# Recognition of a Methylomonas Ni/Fe hydrogenase by a minibinder

The target was this sequence from a Ni/Fe hydrogenase of Methylomonas: MAVAPILLLACGNPSRGDDALGPLLLDALADQIDPQTVECIVDFQLHIEHTLDLKDRQCVIFADASVCDVTFEFTRLTPAAALSHTSHALSPAALLGVYRSLHGEPPPAYLLGIGGRSFELGAALSPAAQTNLAAATRFAQALLQGTPADIAASAAAAARMPD

The starting minibinder had 79 residues: PTAYERFFRALRQYREMRRRNAPIDELQAKRDEVLAPLAQMAGEDGSYRPLFEDMRGVYASIAAQEAAGIPTDDLRRVV

Folding the sequences together gives this model.
């Protein structure tokens, strides 16, 4: 069965302040992208069964809140070499590692990490996160108009940014 | 069916149950159905042991959150 070539998988708990950034990005994009080209999935966190959502994709983009000083970052992911023993939710890199153990080499995958400041239960989205979300949304809108090759080039360009 | 085939069947069923927001007790039972064949795979091929241990740990954490009544609802289905 044919699936959309691009998967956008957003994670976050909307009840925890800026952790809503991933889901909110998807909300902002949902009416503006072609579902035949991009499939959008939201969850509170990554789980092993999300490896099933990665199958047959040409490109996967994970969107999540990040604790960083910048507005957002867009980076190419490398599968984790070994699954770490942890009680935490799976990271995108760990999920790619699981995929490799089960299915072989995963599709090219990227992280769009949106800068967040406050993650308290019941908190509203912080003013900084609102600004960062708007910028990340504009970036993602432009990014998703491109092909998987254009997306790869965008991540490579970001990696070569001056210090 | 092989353990590998049973694992993926259970995993697909579990994903669909999450997409439907199945009751927590049904999700808990299905997680056991996912882990059992994975344990068998790890016994037959040791390269699966790290995956089995990690997945068991993730599911135990989810179960602990469910038992504590934490409103994270980590198993919610996406659209």
């Amino acid at each position: 069965m044919a699936v959309a070539p691009i998967l956008l998988l957003a994670c976050g708990n909307p009840s925890r302040g800026d952790d809503a950034l991933g889901p909110l990005l998807l909300d902002a994009l949902a009416d503006q992208i072609d579902p035949q080209t991009v499939e959008c999935i939201v969850d509170f966190q990554l789980h092993i069964e999300h490896t099933l959502d990665l199958k047959d994709r040409q490109c996967v983009i994970f969107a999540d809140a990040s604790v960083c000083d910048v507005t957002f970052e867009f980076t190419r992911l490398t599968p984790a070499a070994a699954l770490s023993h942890t009680s935490h939710a799976l990271s995108p890199a760990a999920l790619l590692g699981v995929y490799r153990s089960l299915h072989g080499e995963p599709p090219p995958a990227y992280l769009l990490g949106i800068g967040g400041r406050s993650f308290e239960l019941g908190a509203a989205l912080s003013p900084a996160a609102q600004t960062n979300l708007a910028a990340a949304t504009r970036f993602a809108q432009a990014l998703l108009q491109g092909t998987p090759a254009d997306i790869a080039a965008s991540a490579a360009a970001a990696a070569r940014m001056p210090d | 069916p092989t353990a590998y085939e049973r694992f993926f069947r259970a995993l697909r069923q579990y994903r669909e149950m999450r997409r439907r927001n199945a009751p927590i007790d049904e999700l808990q039972a299905k997680r056991d159905e996912v882990l059992a064949p994975l344990a068998q795979m790890a016994g037959e091929d040791g390269s699966y042991r790290p995956l089995f241990e990690d997945m068991r740990g993730v599911y135990a954490s989810i179960a602990a959150q469910e038992a504590a009544g934490i409103p994270t609802d980590d198993l919610r289905r996406v659209v």

All structures and binding outcomes described here were computed rather than measured.

## The binder's first and third helices

The first step, R15S, gave a complex predicted to be about as stable as that of the starting design, which remained the baseline. In the binder's first helix, R15 had rested against target E49 and L52 and formed a salt bridge with D53. Serine kept only the E49 contact. Elsewhere, binder I62 and V78 left target H47 and V42, while binder V79 gained a backbone hydrogen bond with target C40. The salt bridge was apparently dispensable, or its loss was offset.

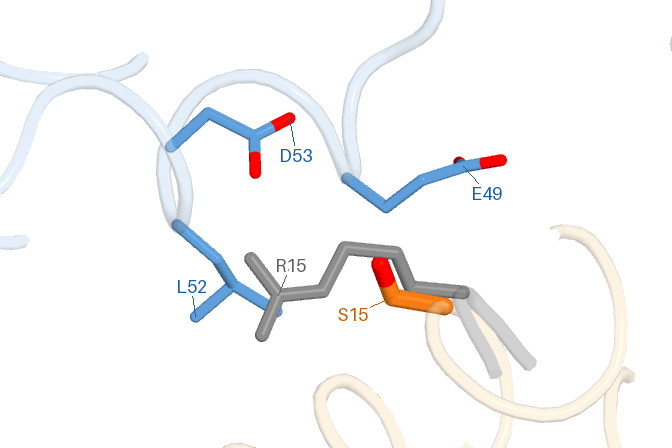
R15S beside target E49, L52 and D53, with the old side chain gray, the new one orange and target residues blue. Each close-up shows one of several predicted models, with close polar atoms joined by dashes; the text goes by what most predictions agree on, which may be fewer bonds.

In silico, P50V+L51P+L75I looked like a severe downgrade, and no reliable binding pose emerged. Binder L51 had packed against target V98 and L102, whereas P50 only grazed target L83 and L75 had no lasting partner. Proline at 51 plausibly removed hydrophobic contact and disturbed the third helix, although the substitutions were not tested separately.

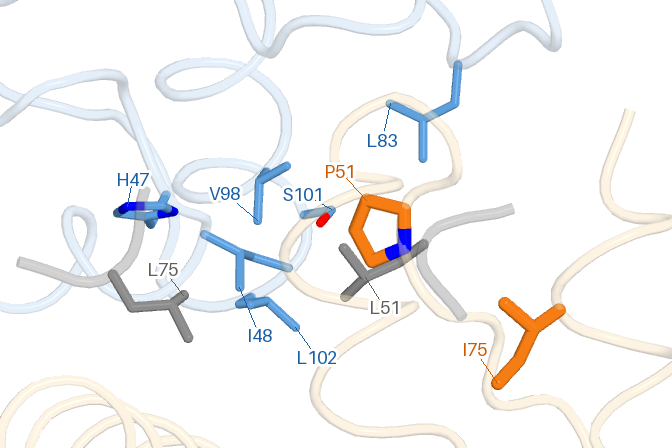
L51P and L75I with target H47, I48, L83, V98, S101 and L102.

Against the baseline, R12Y was predicted to bind about equally well, and it was not kept. Tyrosine lay on target L52 as arginine had, suggesting that this contact needed nonpolar surface more than charge.

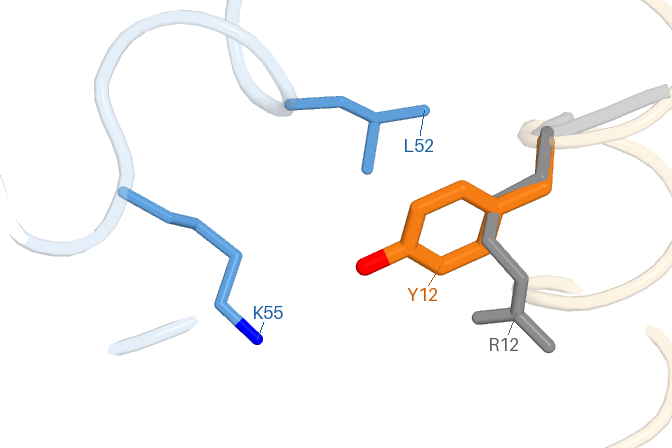
R12Y near target L52 and K55.

The predicted affinity of R15I sank below the baseline. Isoleucine retained target E49 but lost L52 and D53, the pose shifted, and binder I62 and V78 lost their contacts. Serine had given up the same salt bridge without evident cost, so the difficulty may have been a branched, nonpolar group beside acidic residues.

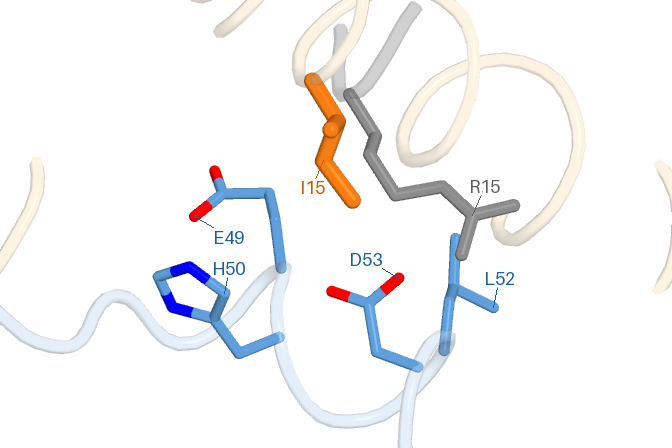
R15I among target E49, H50, L52 and D53.

V58N fell far short of the baseline in the predictions, and the binder could not be placed with confidence. V58, in the third helix, had only brushed target H88 and L90, contacts too slight to explain the loss. Asparagine may have weakened the helix or been costly to shield from water.

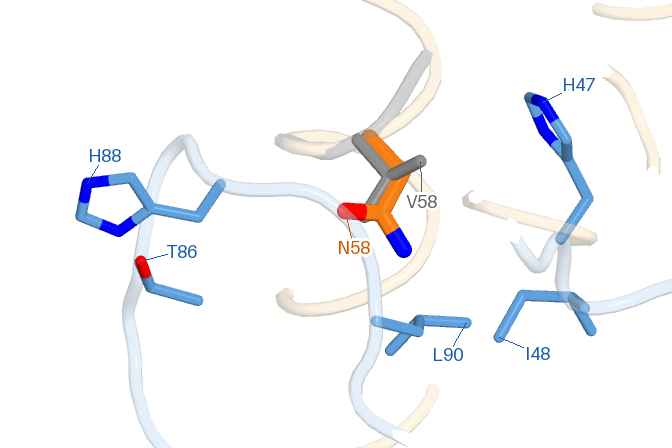
V58N laid onto the earlier pose, near target H47, I48, T86, H88 and L90.

The modelled interface of R15H+Y48W+S61D was worse than that of the baseline. The binder adopted a different pose, with H15 hydrogen-bonded to target H47 and E49 and no longer reaching L52 or D53. Binder W48 leaned on target L102, which tyrosine had only skimmed, and D61 lightly touched target H85. These gains apparently did not make up for the rearrangement, for which no single substitution could be blamed.

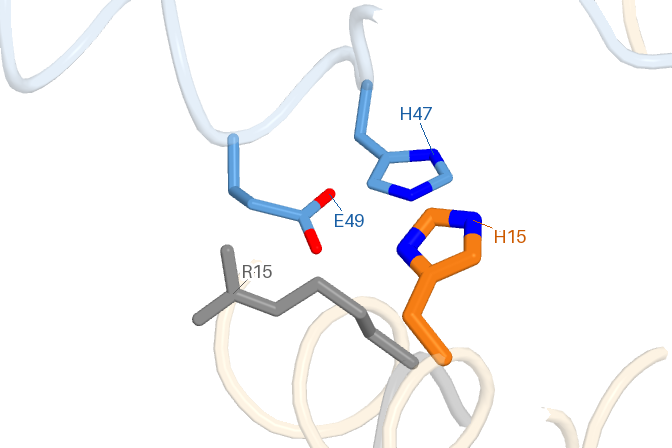
R15H by target H47 and E49, with the old binder laid onto the new pose.

With R15F, the complex was expected to be far less stable. No dependable pose replaced the one in which arginine met target E49, L52 and D53. A rigid, nonpolar ring probably suited this acidic edge much less than flexible arginine or small serine did.

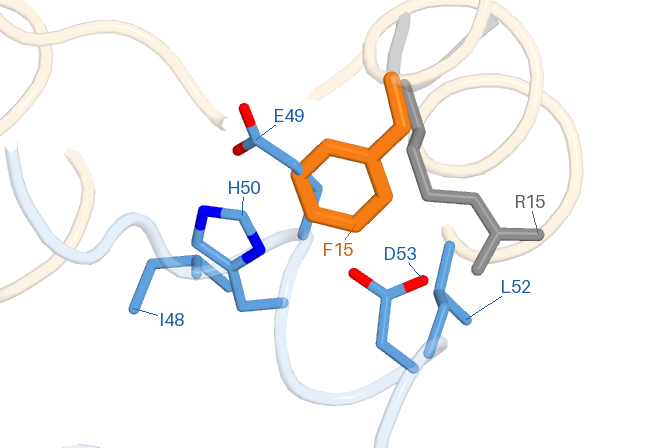
R15F laid onto the earlier pose, near target I48, E49, H50, L52 and D53.

D54F looked like a large upgrade in silico and became the baseline. Aspartate at this third-helix position had contacted only target L83, while phenylalanine reached I48, L83, S84, H85, L90 and V98. The pose shifted, bringing binder L51 against target S101 and releasing the contacts of binder I62 and V78. The likely explanation was that the ring filled a largely hydrophobic pocket, where a carboxylate would shed water for little return.

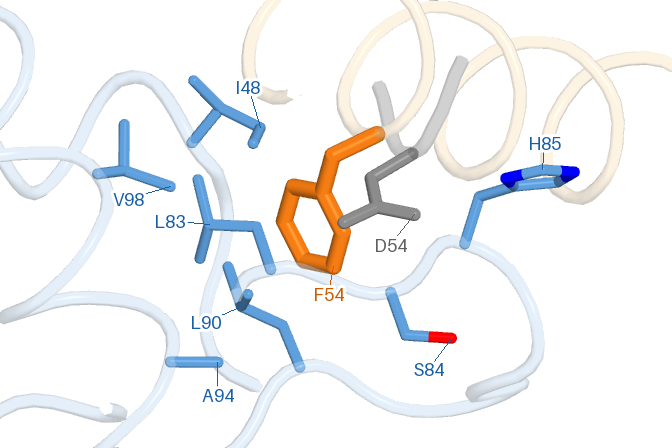
D54F among target I48, L83, S84, H85, L90, A94 and V98.

## The binder's C-terminal loop

Against the D54F baseline, D73S was predicted to be a much weaker binder. D73 had made only glancing contact with target N13, and serine found no steady partner. As the pose shifted, binder Y4 moved its hydrogen bond from the target's L102 backbone to H103, F7 moved from target L102 to I48, and F8 lost target H103. The local contacts did not explain this distant rearrangement.

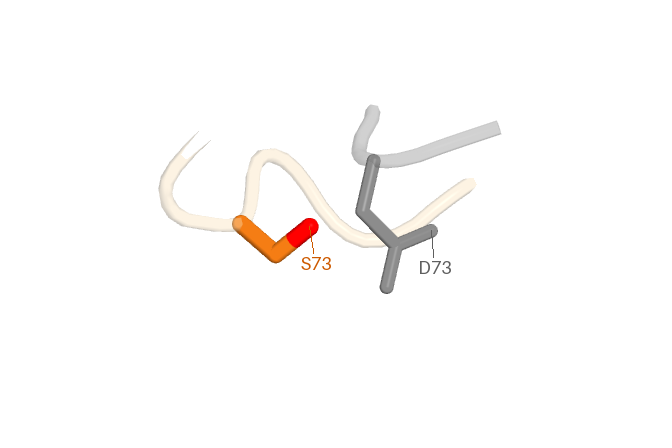
D73S with the old binder laid onto the new pose and no target residue close enough to draw.

The predicted affinity of D73S+D74N+V79N rose above the baseline, and all three substitutions were carried forward. Binder positions 74 and 79 had lacked steady contacts. In the shifted pose, N74 lay against target F44 and bonded through its backbone to D43. N79 packed with target P35 and C40 and hydrogen-bonded to the backbone of V38 and C40, while S73 only grazed the target.

The backbones of binder T72, L75 and R76 also gained hydrogen bonds to target H47, D43 and V42, respectively, although binder R19 lost its salt bridge to target D53. The loop had in effect settled along a target strand, whose exposed backbone would suit an amide able both to donate and to accept hydrogen bonds. Since D73S alone had fared badly, the gain probably depended on one or both asparagines.

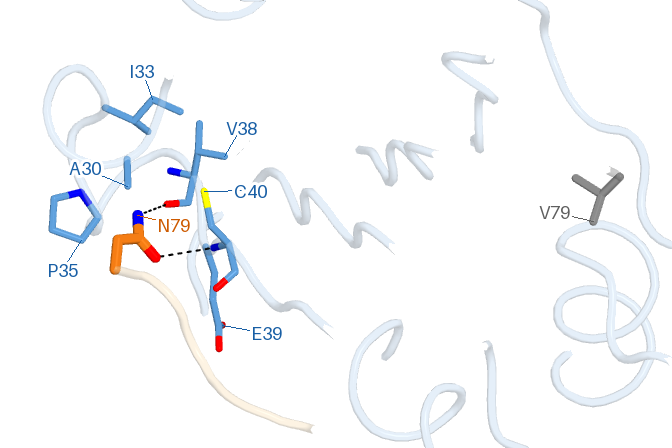
V79N near target P35, V38, E39 and C40, with the old binder laid onto the new pose.

## The rim, the pocket and the target strand

Y48L performed like the new baseline in the predictions and was not adopted. Both side chains merely brushed target S101, as expected of a rim position.

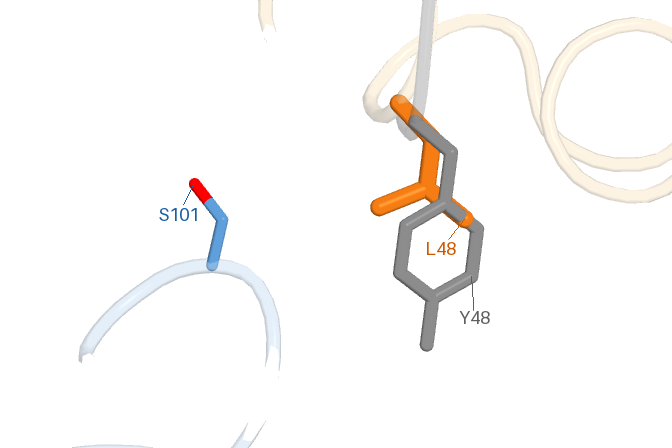
Y48L beside target S101.

The computed interface of V58W+N74I+N79F was poorer than that of the baseline. Binder W58 extended valine's contact with target I48 to H47, A89 and L90, and R19 regained its salt bridge to target D53. However, I74 kept target F44 without the bond to D43, and F79 lost the bonds to target V38 and C40, scarcely touching A30 and P35. Binder Y59, P71 and L75 also lost contacts. Added nonpolar surface apparently could not replace the loop's hydrogen bonds, though each substitution's share was unresolved.

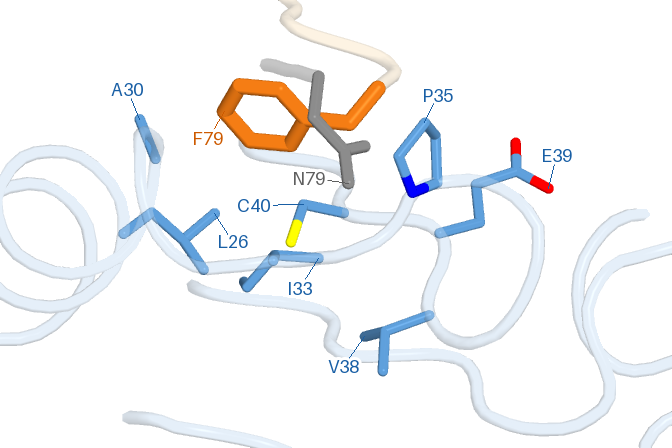
N79F near target A30, P35, V38 and C40.

With R12M, the complex was expected to be about as stable as before, so arginine stayed. Methionine also lay against target L52, again suggesting that the charge mattered little.

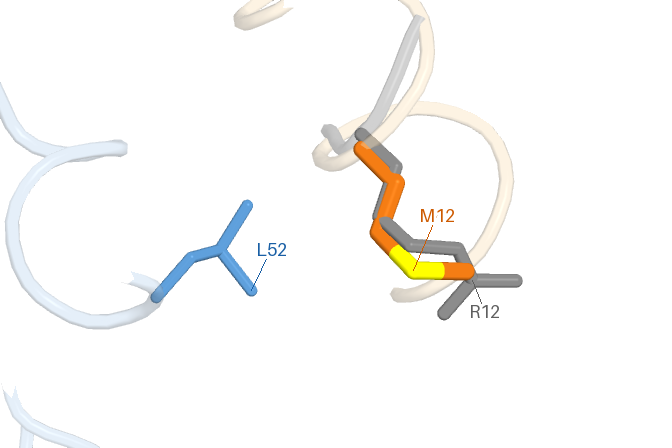
R12M beside target L52.

E53R looked neutral in silico and was not kept. The binder's glutamate had made only faint contact with target H85, and arginine made none that lasted, so reversing the charge probably had little to act on.

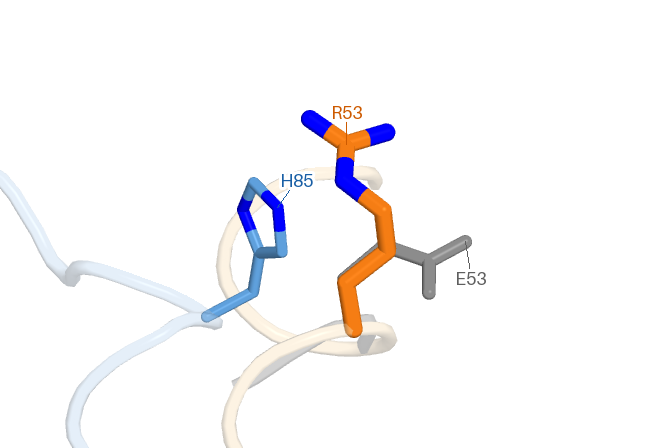
E53R near target H85.

Compared with the baseline, R15Y+F54W+T72L was predicted to be the weaker binder. Y15 kept target E49 and L52 but exchanged the D53 salt bridge for a hydrogen bond. W54 retained target I48, L83 and L90 and bonded to the backbone of S84 and S87, but lost V98. L72 gave up the backbone bond to target H47. Binder R18 also lost its hydrogen bond to that histidine, and L51 left target S101. Any of the three substitutions could have been responsible.

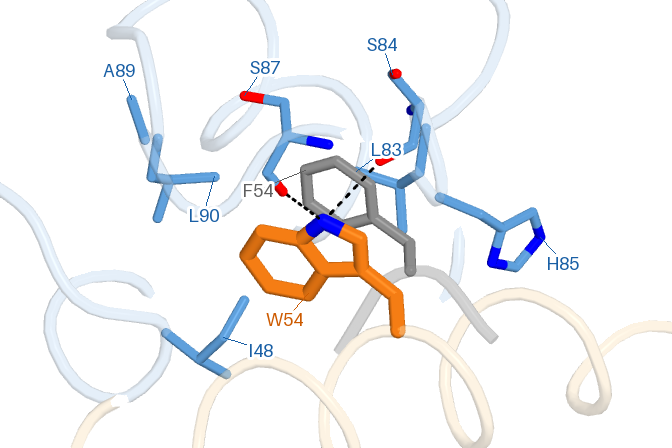
F54W among target I48, L83, S84, S87 and L90.

The predicted affinity of G57D+T72V+V78I stayed about level with the baseline, which was retained. D57 added a contact with target H85, and V72 preserved the backbone bond to target H47. I78, like valine, packed against target L26, C40 and V42 and paired with the C40 backbone. Both loop substitutions kept a β-branched shape, which may have preserved the backbone geometry.

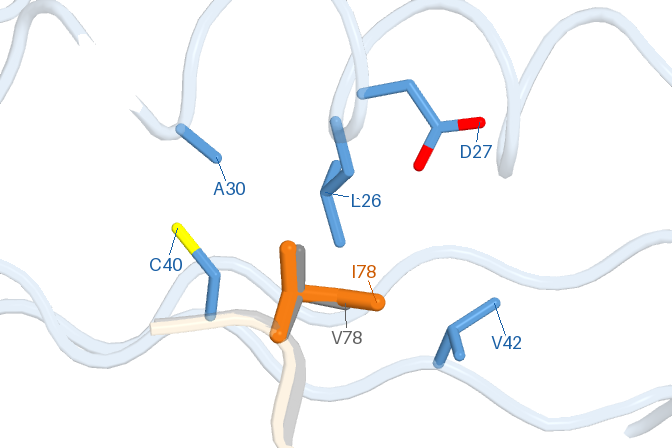
V78I near target L26, C40 and V42.

Q65T roughly matched the baseline in the predictions and was not adopted. It removed only a marginal contact with target Q45.

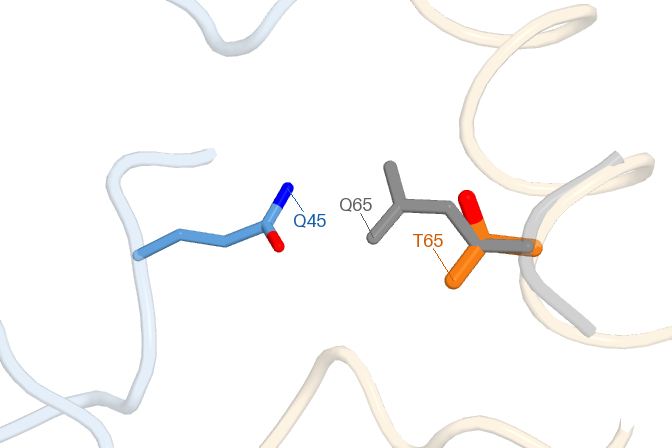
Q65T beside target Q45.

## The interface as a whole

The best design carried D54F+D73S+D74N+V79N and was predicted to bind far better than the start, with a confidently modelled interface: PTAYERFFRALRQYREMRRRNAPIDELQAKRDEVLAPLAQMAGEDGSYRPLFEFMRGVYASIAAQEAAGIPTSNLRRVN

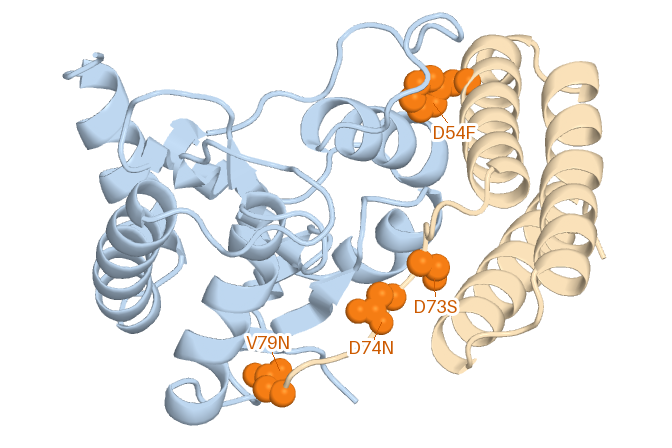
The final complex, with the target pale blue, the binder pale orange and side chains that differ from the start as orange spheres.

The predictions favored a hydrophobic center on the binder's third helix. F54 occupied the pocket around target I48, L83, L90 and V98, L51 covered target V98 and L102, and M55, V58 and Y59 gathered on target I48. On the first helix, F7, F8 and L11 supplied nonpolar surface for target L52 and L102, while R15 and R18 met the acidic target residues D43, E49 and D53. They also favored a loop hydrogen-bonded along target V38 to D43, with a branched hydrophobic residue at binder position 78 and, taken together, asparagines at 74 and 79.

Binder positions 12, 48, 53 and 65 tolerated the single substitutions tried, and position 15 accepted serine. The predictions disfavored isoleucine or phenylalanine at 15, aspartate at 54, asparagine at 58 and D73S on its own. On the less direct evidence of combined substitutions, they also argued against proline at 51 and against trading the loop's hydrogen bonds for hydrophobic bulk.